# Side-chain replacements in a minibinder against GemA

A lone tyrosine stands among the glutamines of this site on GemA, a regulatory protein from Thermodesulfobacteriota. The site spans two helices and nearby loops, and a 91-residue minibinder meets it with its first and fourth helices. All structures and binding effects described here are computed, and none has been measured.

Target sequence: MDRNAMLAKIHIGRKTMGWDEDAYRDVLRGRYGVDSAAKLKPADLADMCAYLAGQGVSFKPAAKAKEKARWYAIPDRTPHCQQKRYIAALWRALGWKASGLDTRCKKQFGVDKFLWLHDQDKLQILAKDLHNRCKKRGIDPTPC

Starting binder: MSLRDFRRALSRLFFEWLIDGNYEAFDNELDNLLREADSYSPGDEDFSELVRFVREFRRELRKNPTKEGFSKMFDEVFREIDRYRRRRRRQ

Folding the sequences together gives this model.
């Protein structure tokens, strides 16, 4: 976990614990002998995150940054990999949430995850529908 | 023709097939693409090997043009393109 991610967790912990600036600095001085988070060593940052977790703080916001960077991830060895990547790109271009793709597959095809859809005919039905929706909205459906 | 141009054109052919299911159109356009690739890659042995790899898959697909064969070809060709790109970066 990099330094910025640990600092974000500490920020969440401060808000959750209700620490004002003075209380926060007291914790830094008392635990690590520093007056600023900028002076915390990587080991101290990790210890601070563990301390806050032990106090009951939840660190769920970091998942948002990872979710954006890995928007519907399709591993290279996935069957139909490139077709699935194209379909997911069309879905994203339509402005729809990534989780909706799994919901669509479950409702339309009875398959709980889009990643598990292996039937070529069903992939074509989905691709054709999304391609047509992109065209009607003026979105270029050409793959990059 | 660059690797990027080849990859983009090949992707377009596969996705057009995905939309309309037209094997004959795909095969005709692939033939044109492969001829164009030969014209633009003199002396690049690594790119020539990639083109031969695609020709071999085309040959196999022509024997038994199934939807599963198309999907396999698409997956395998793009893995080979990625392998070639990694090799070029080291050079």
């Amino acid at each position: 976990m990099d330094r910025n991610a640990m600092l974000a967790k500490i920020h969440i912990g401060r808000k959750t614990m209700g620490w004002d600036e003075d209380a926060y600095r007291d914790v830094l001085r008392g635990r690590y002998g520093v007056d600023s988070a900028a002076k915390l060593k990587p080991a101290d940052l990790a210890d601070m995150c563990a301390y806050l977790a032990g106090q009951g703080v939840s660190f769920k916001p970091a998942a948002k940054a990872k979710e954006k960077a890995r928007w519907y991830a399709i591993p290279d060895r996935t069957p139909h990999c490139q077709q699935k990547r194209y379909i997911a790109a069309l879905w994203r271009a339509l402005g729809w949430k990534a989780s909706g793709l799994d919901t669509r597959c479950k409702k339309q095809f009875g398959v709980d995850k889009f990643l598990w859809l292996h039937d070529q005919d069903k992939l074509q039905i989905l691709a054709k529908d999304l391609h047509n929706r992109c065209k009607k909205r003026g979105i270029d459906p050409t793959p990059c | 023709m660059s690797l990027r141009d080849f990859r983009r054109a090949l992707s377009r052919l596969f996705f057009e097939w995905l939309i309309d299911g037209n094997y004959e159109a795909f095969d005709n356009e692939l033939d044109n693409l492969l001829r164009e690739a030969d014209s633009y890659s003199p002396g690049d042995e690594d790119f020539s090997e990639l083109v031969r790899f695609v020709r071999e898959f085309r040959r196999e697909l022509r024997k038994n043009p199934t939807k599963e064969g198309f999907s396999k070809m698409f997956d395998e060709v793009f893995r080979e393109i990625d392998r070639y790109r990694r090799r070029r970066r080291r050079q």

Each variant makes one replacement in the binder and is compared with the running best, initially the starting design.

## Aspartate in place of Ile19

Ile19, on the binder's first helix, rests against the target's Ala127 and His131. With aspartate there, the variant is predicted to bind much more weakly. It has no reliable pose, but a plausible cause is the cost of burying a charge where a hydrocarbon side chain lay.

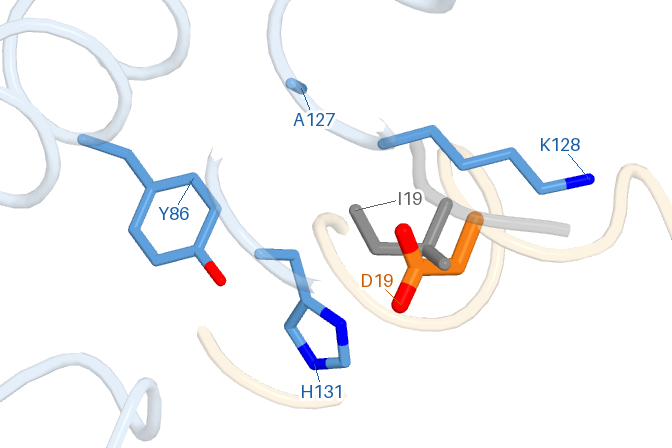
Aspartate in place of Ile19, overlaid on the starting pose near Tyr86, Ala127, Lys128 and His131, with the old side chain gray, the new one orange and target residues blue. Dashes in these pictures mark polar contacts in a single prediction; the text counts only contacts that most of the models share.

## Histidine in place of Lys67

From the fourth helix, Lys67 lies against the target's Gln120 and forms a salt bridge with Asp121. Histidine is predicted to be damaging. The variant's placement is uncertain, though a shorter, mostly neutral side chain is unlikely to sustain that bridge.

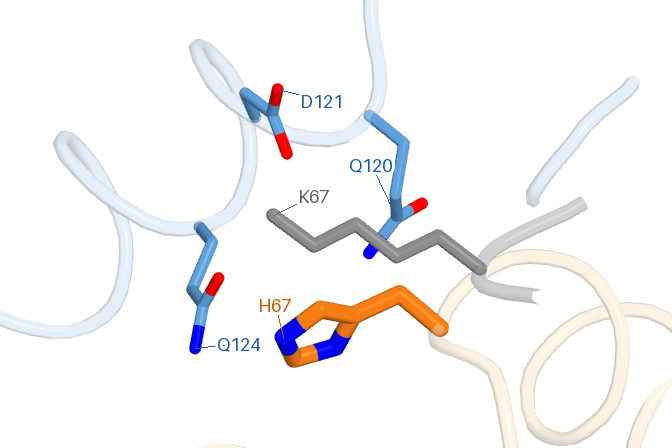
Histidine in place of Lys67, with the target's Gln120, Asp121 and Gln124.

## Phenylalanine in place of Asp75

Asp75, also on the fourth helix, touches the target's His80 and hydrogen-bonds to the backbone of His80 and Cys81. Much weaker binding is predicted with phenylalanine, and no dependable pose emerges. A target helix begins at Cys81, so aspartate probably caps its exposed backbone NH groups, which a phenyl ring cannot do.

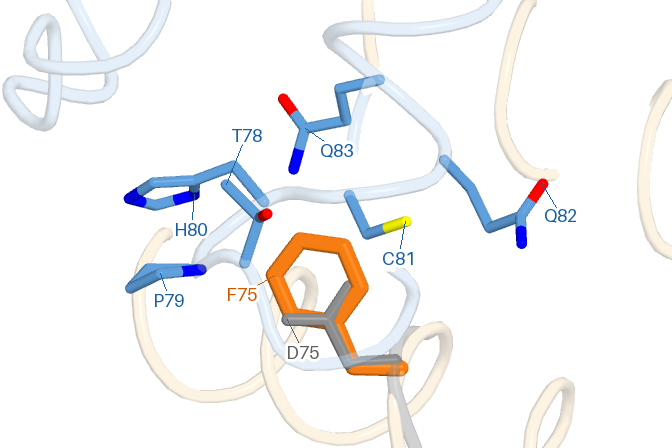
Phenylalanine in place of Asp75, overlaid on the starting pose beside target residues Thr78 to Gln83.

## Arginine in place of Asp75

Arginine reverses the charge that faces the target backbone at His80 and Cys81. This replacement is predicted to be severely damaging, and the binder's position is unresolved. Arginine donates hydrogen bonds where an acceptor seems needed, and its charge ill suits the positive end of a helix.

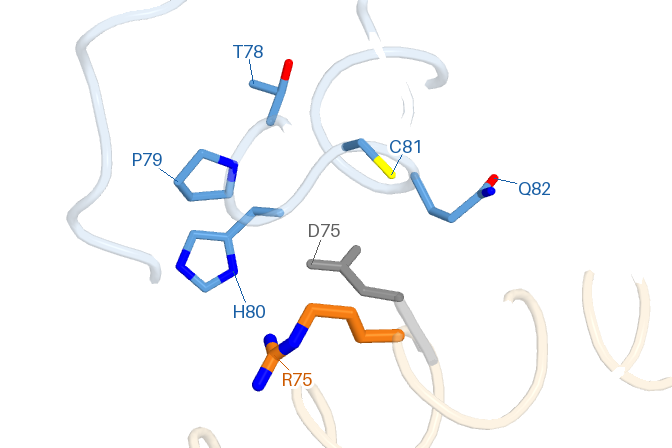
Arginine in place of Asp75, beside target residues Thr78 to Gln82.

## Leucine in place of Asp75

Leucine resembles aspartate in shape and puts a nonpolar group by the target's His80 and Cys81. The variant is predicted to bind far more weakly, with no trustworthy pose. Similar shape appears to be no substitute for the carboxylate's hydrogen bonds.

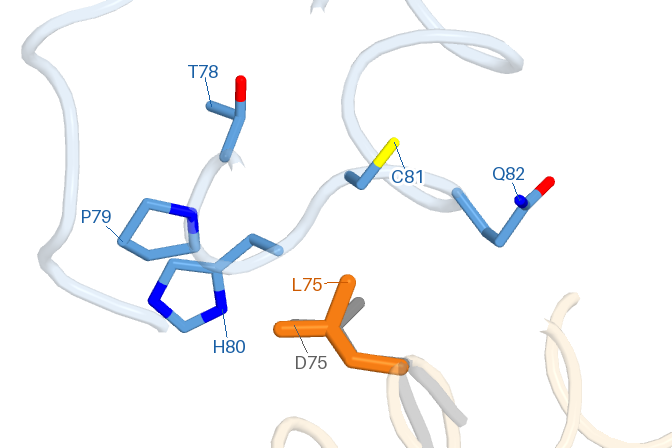
Leucine in place of Asp75, overlaid on the starting pose beside target residues Thr78 to Gln82.

## Asparagine in place of Ile19

Here a neutral amide takes the spot where isoleucine meets the target's Ala127 and His131. The variant is predicted to bind more weakly and cannot be placed with confidence. The loss is smaller than with aspartate, suggesting that polarity is unwelcome here and negative charge more so.

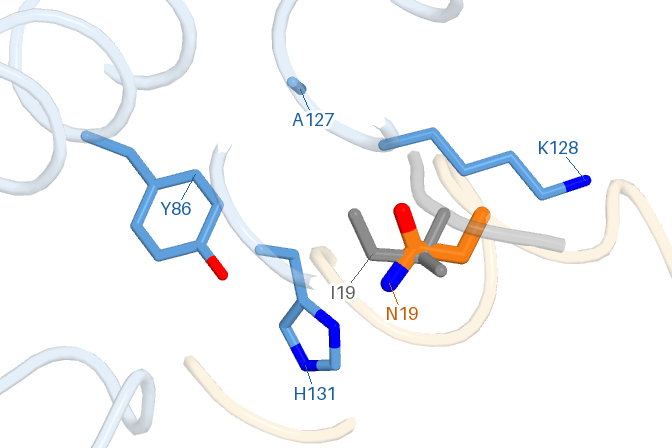
Asparagine in place of Ile19, near the target's Tyr86, Ala127, Lys128 and His131.

## Phenylalanine in place of Leu18

Leu18, on the first helix, nestles among the target's Gln83, Gln124 and Ala127, with a backbone hydrogen bond to Gln124. Phenylalanine is predicted to be advantageous, and this variant becomes the running best.

The ring keeps those contacts and also reaches Tyr86, Ile87 and Leu123, probably filling the space between the target's helices more completely. Elsewhere, the binder's Trp17 leaves Gln120, while Asp75 gains packing against Cys81 and a hydrogen bond to the Gln82 backbone.

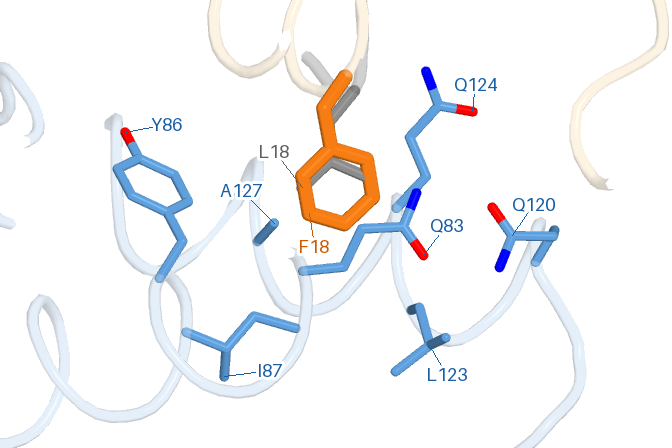
Phenylalanine in place of Leu18, among the target's Gln83, Tyr86, Ile87, Leu123, Gln124 and Ala127.

## Threonine in place of Asp20

Asp20, on the first helix, only grazes the target's Gln124. Threonine is predicted to be tolerated without gain, so aspartate stays. The new side chain is just as peripheral, which likely explains the indifference.

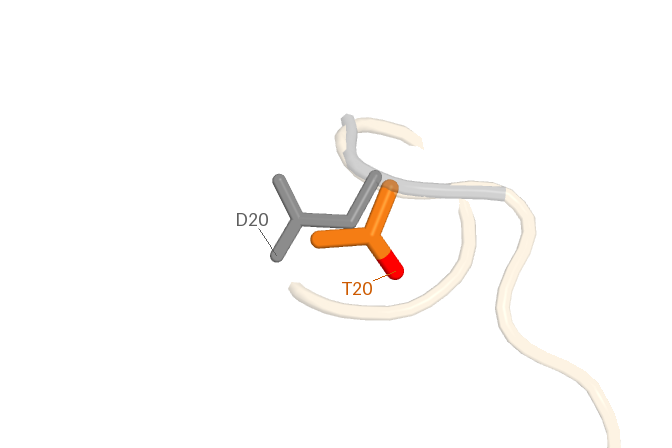
Threonine in place of Asp20, with no target residue close enough to draw.

## Asparagine in place of Lys67

In the running best, Lys67 contacts the target's Gln120, pairs with Asp121 and hydrogen-bonds to Gln124. Predicted binding is weaker with asparagine. The amide hydrogen-bonds to Asp121 and Gln124, and the binder's Ser71 picks up Gln120, but the salt bridge and Asp75's recently added contacts disappear. Neutral hydrogen bonds seem a poor exchange for the charge pair.

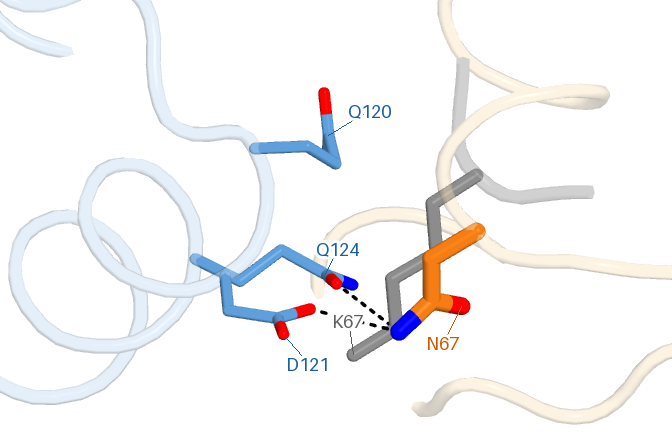
Asparagine in place of Lys67, with the target's Gln120, Asp121 and Gln124.

## Leucine in place of Arg12

Arg12, on the first helix, has no lasting contact with the target. With leucine, the variant is predicted to bind more weakly. Leucine brushes the target's Thr142, the binder's Ser71 packs against His80, and Phe18 loses Tyr86. These shifts do not clearly explain the result.

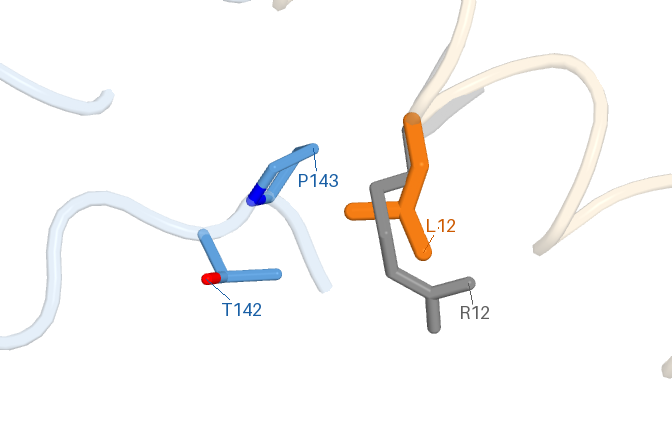
Leucine in place of Arg12, near the target's Thr142 and Pro143.

## Tyrosine in place of Phe14

Phe14, another first-helix residue, makes no consistent target contact. The tyrosine variant is predicted to bind more tightly and becomes the running best, carrying Phe18 with it.

Tyr14 lies against the target's Gln83 and hydrogen-bonds to it, so the added hydroxyl probably gives the ring a polar partner. The binder's Phe15 also gains contact with Gln83, although Ser71 gives up its bond to that glutamine and Phe18 loses Ile87.

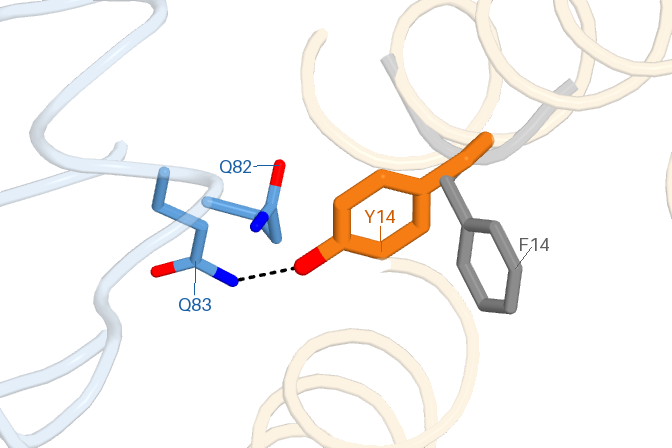
Tyrosine in place of Phe14, beside the target's Gln82 and Gln83.

## Serine in place of Phe18

Phe18 now packs against the target's Gln83, Leu123, Gln124 and Ala127 and keeps its backbone bond to Gln124. Serine is predicted to be highly damaging. It hardly reaches the target, and the binder's Tyr14 loses its bond to Gln83 while Phe15 slips off Gln82 and Gln83. New contacts from Trp17, Lys67 and Glu68 apparently cannot offset the vacated space.

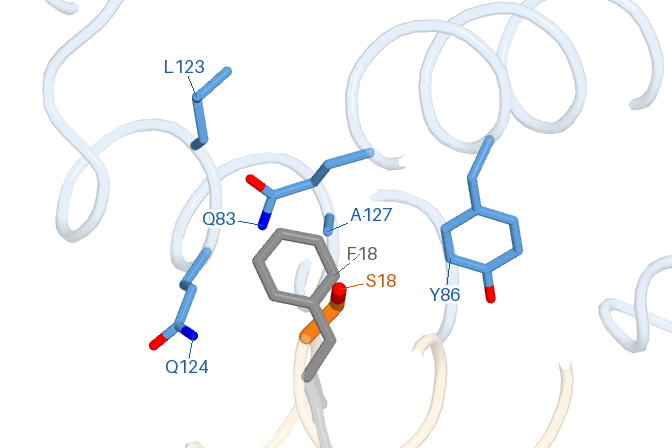
Serine in place of Phe18, among the target's Gln83, Tyr86, Leu123, Gln124 and Ala127.

## Valine in place of Phe18

Valine offers a short, branched hydrocarbon where the ring meets the target's Gln83, Leu123, Gln124 and Ala127. The prediction is for much weaker binding. Only the backbone bond to Gln124 survives at this position, and Tyr14 again loses its hydrogen bond. The pocket seems to need reach as well as nonpolar character.

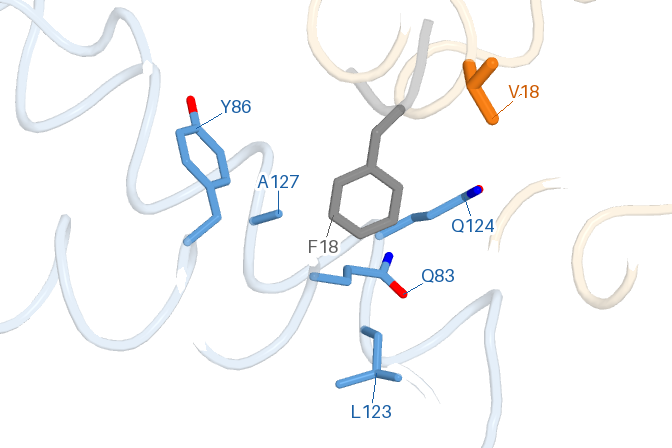
Valine in place of Phe18, among the target's Gln83, Tyr86, Leu123, Gln124 and Ala127.

## Tyrosine in place of Phe78

Phe78, on the fourth helix, leans on the target's Gln82. Tyrosine is predicted to leave binding about the same and is not kept. The ring still meets Gln82 and the binder's Ser11 gains contact with Pro143, but the hydroxyl finds no target partner.

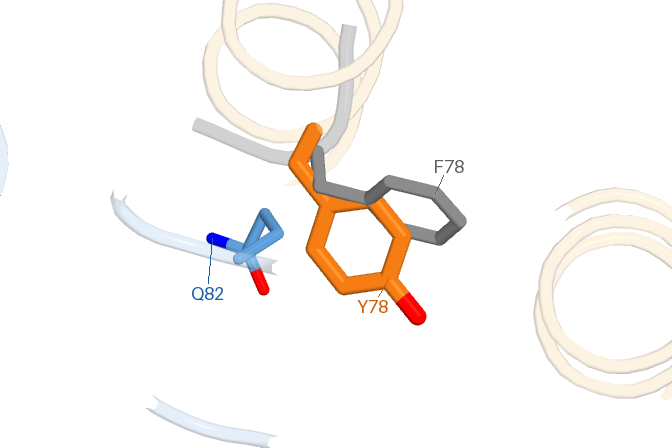
Tyrosine in place of Phe78, beside the target's Gln82.

## Tyrosine in place of Phe18

This replacement adds a hydroxyl to the ring lying among the target's Gln83, Leu123, Gln124 and Ala127. It is predicted to be damaging, though less so than serine or valine. Tyrosine gains hydrogen bonds to Gln83 and the Gln124 backbone but loses Leu123. Accommodating the polar tip may draw the ring away from the nonpolar part of the pocket.

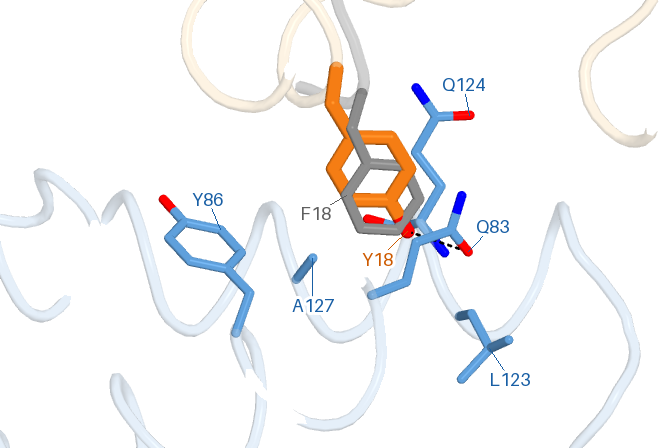
Tyrosine in place of Phe18, among the target's Gln83, Tyr86, Leu123, Gln124 and Ala127.

## Lysine in place of Arg7

Arg7, early in the first helix, skims the target's Cys144. Lysine is predicted to be tolerated, and the running best is unchanged. It makes no persistent target contact, but it keeps the charge and there was probably little to lose.

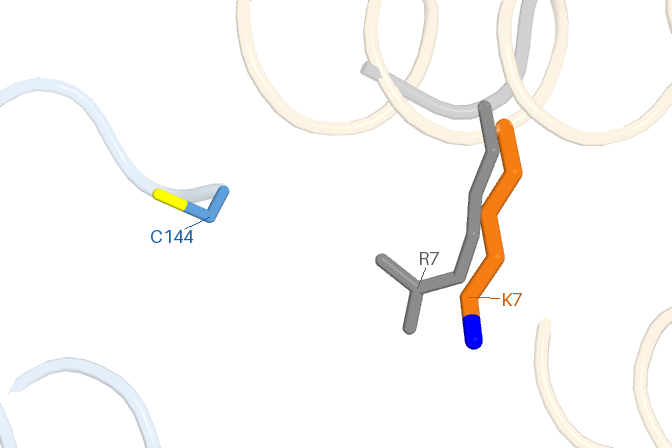
Lysine in place of Arg7, near the target's Cys144.

## Isoleucine in place of Lys67

Isoleucine puts a purely nonpolar side chain where lysine engages the target's Gln120, Asp121 and Gln124. The variant is predicted to bind more weakly. Packing against Gln120 remains, but both polar interactions vanish. As with histidine and asparagine, the missing positive charge is the likely cause.

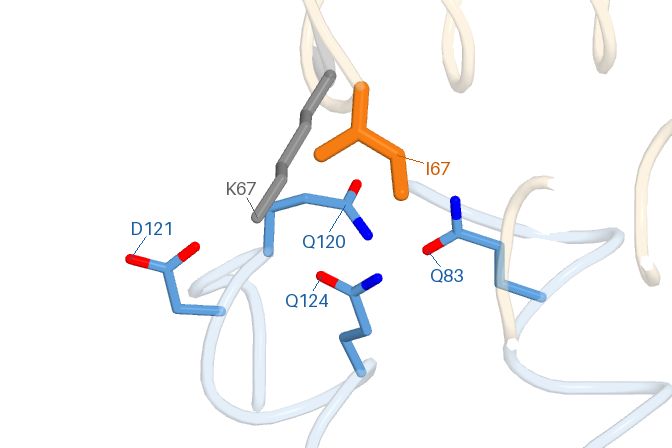
Isoleucine in place of Lys67, with the target's Gln83, Gln120, Asp121 and Gln124.

## Serine in place of Glu68

Glu68, on the fourth helix, rests against the target's Gln120. Predicted binding is essentially unchanged with serine, so glutamate stays. Serine makes only glancing contact with Gln120, suggesting that this packing matters little. The binder's Arg83 also comes near the target's like-charged Arg77, without evident net cost.

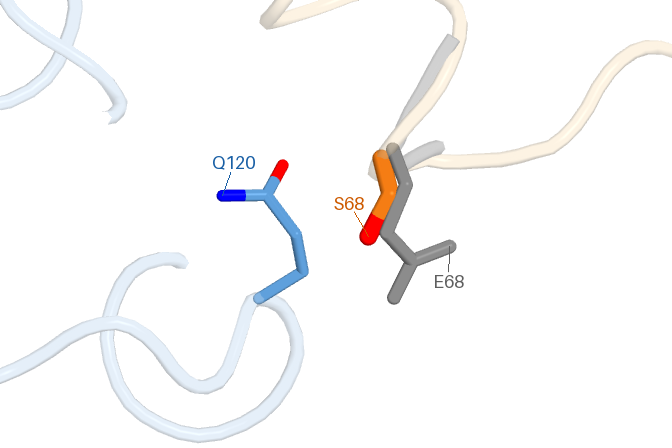
Serine in place of Glu68, near the target's Gln120.

## Asparagine in place of Phe15

Phe15, on the first helix, spreads across the target's Gln82, Gln83, Tyr86 and Pro143. With asparagine, the variant is predicted to bind more tightly and becomes the running best.

Asn15 still touches Tyr86 and adds a hydrogen bond to the Pro143 backbone. The binder's Arg12 now forms a salt bridge with Asp140 and bonds to the Thr142 backbone, while Tyr14 gains Gln82. The smaller, polar side chain may let the target's terminal loop settle closer to the binder.

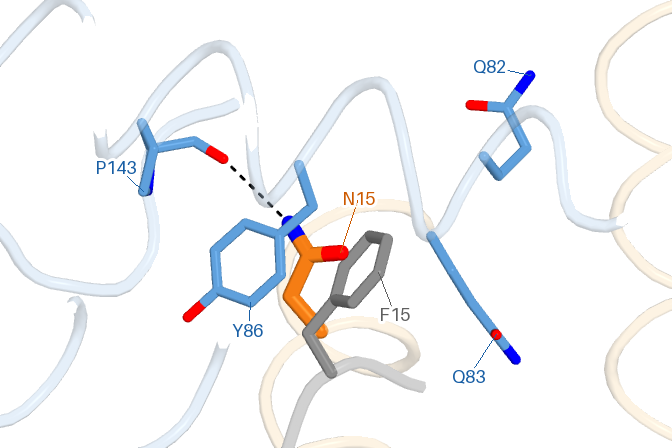
Asparagine in place of Phe15, among the target's Gln82, Gln83, Tyr86 and Pro143.

## What GemA wants from a binder

The best design overall has phenylalanine in place of Leu18, tyrosine in place of Phe14 and asparagine in place of Phe15. It is predicted to bind much more tightly than the starting design, with a confidently modelled interface.

Final binder: MSLRDFRRALSRLYNEWFIDGNYEAFDNELDNLLREADSYSPGDEDFSELVRFVREFRRELRKNPTKEGFSKMFDEVFREIDRYRRRRRRQ

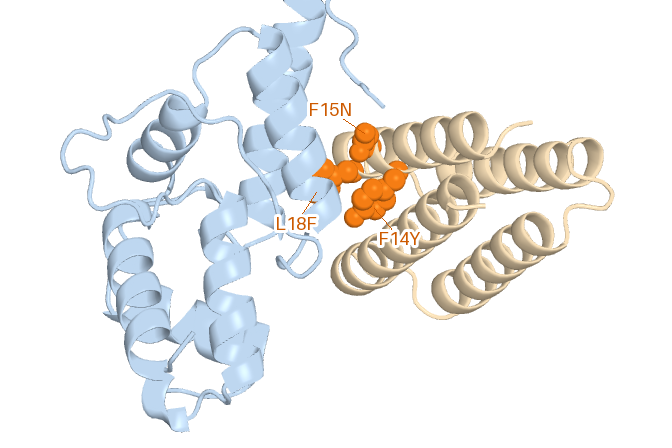
The final complex, with the target pale blue, the binder pale orange and side chains that differ from the start as orange spheres.

The predictions favor a nonpolar center: phenylalanine at binder position 18, between the target's Gln83 and Leu123, and isoleucine at 19, against Ala127 and His131. Around it they favor polar groups with specific partners. These are aspartate at 75 for the backbone from His80 to Gln82, lysine at 67 for Asp121, tyrosine at 14 for Gln83 and asparagine at 15 for the Pro143 backbone. Arginine is preferred over leucine at 12, and it reaches Asp140 in the final model.

The predictions argue against small or hydroxyl-bearing side chains at 18, aspartate or asparagine at 19, and giving up the carboxylate at 75 or the positive charge at 67. Positions 7, 20, 68 and 78 appear more forgiving, although each has been tested with only one replacement.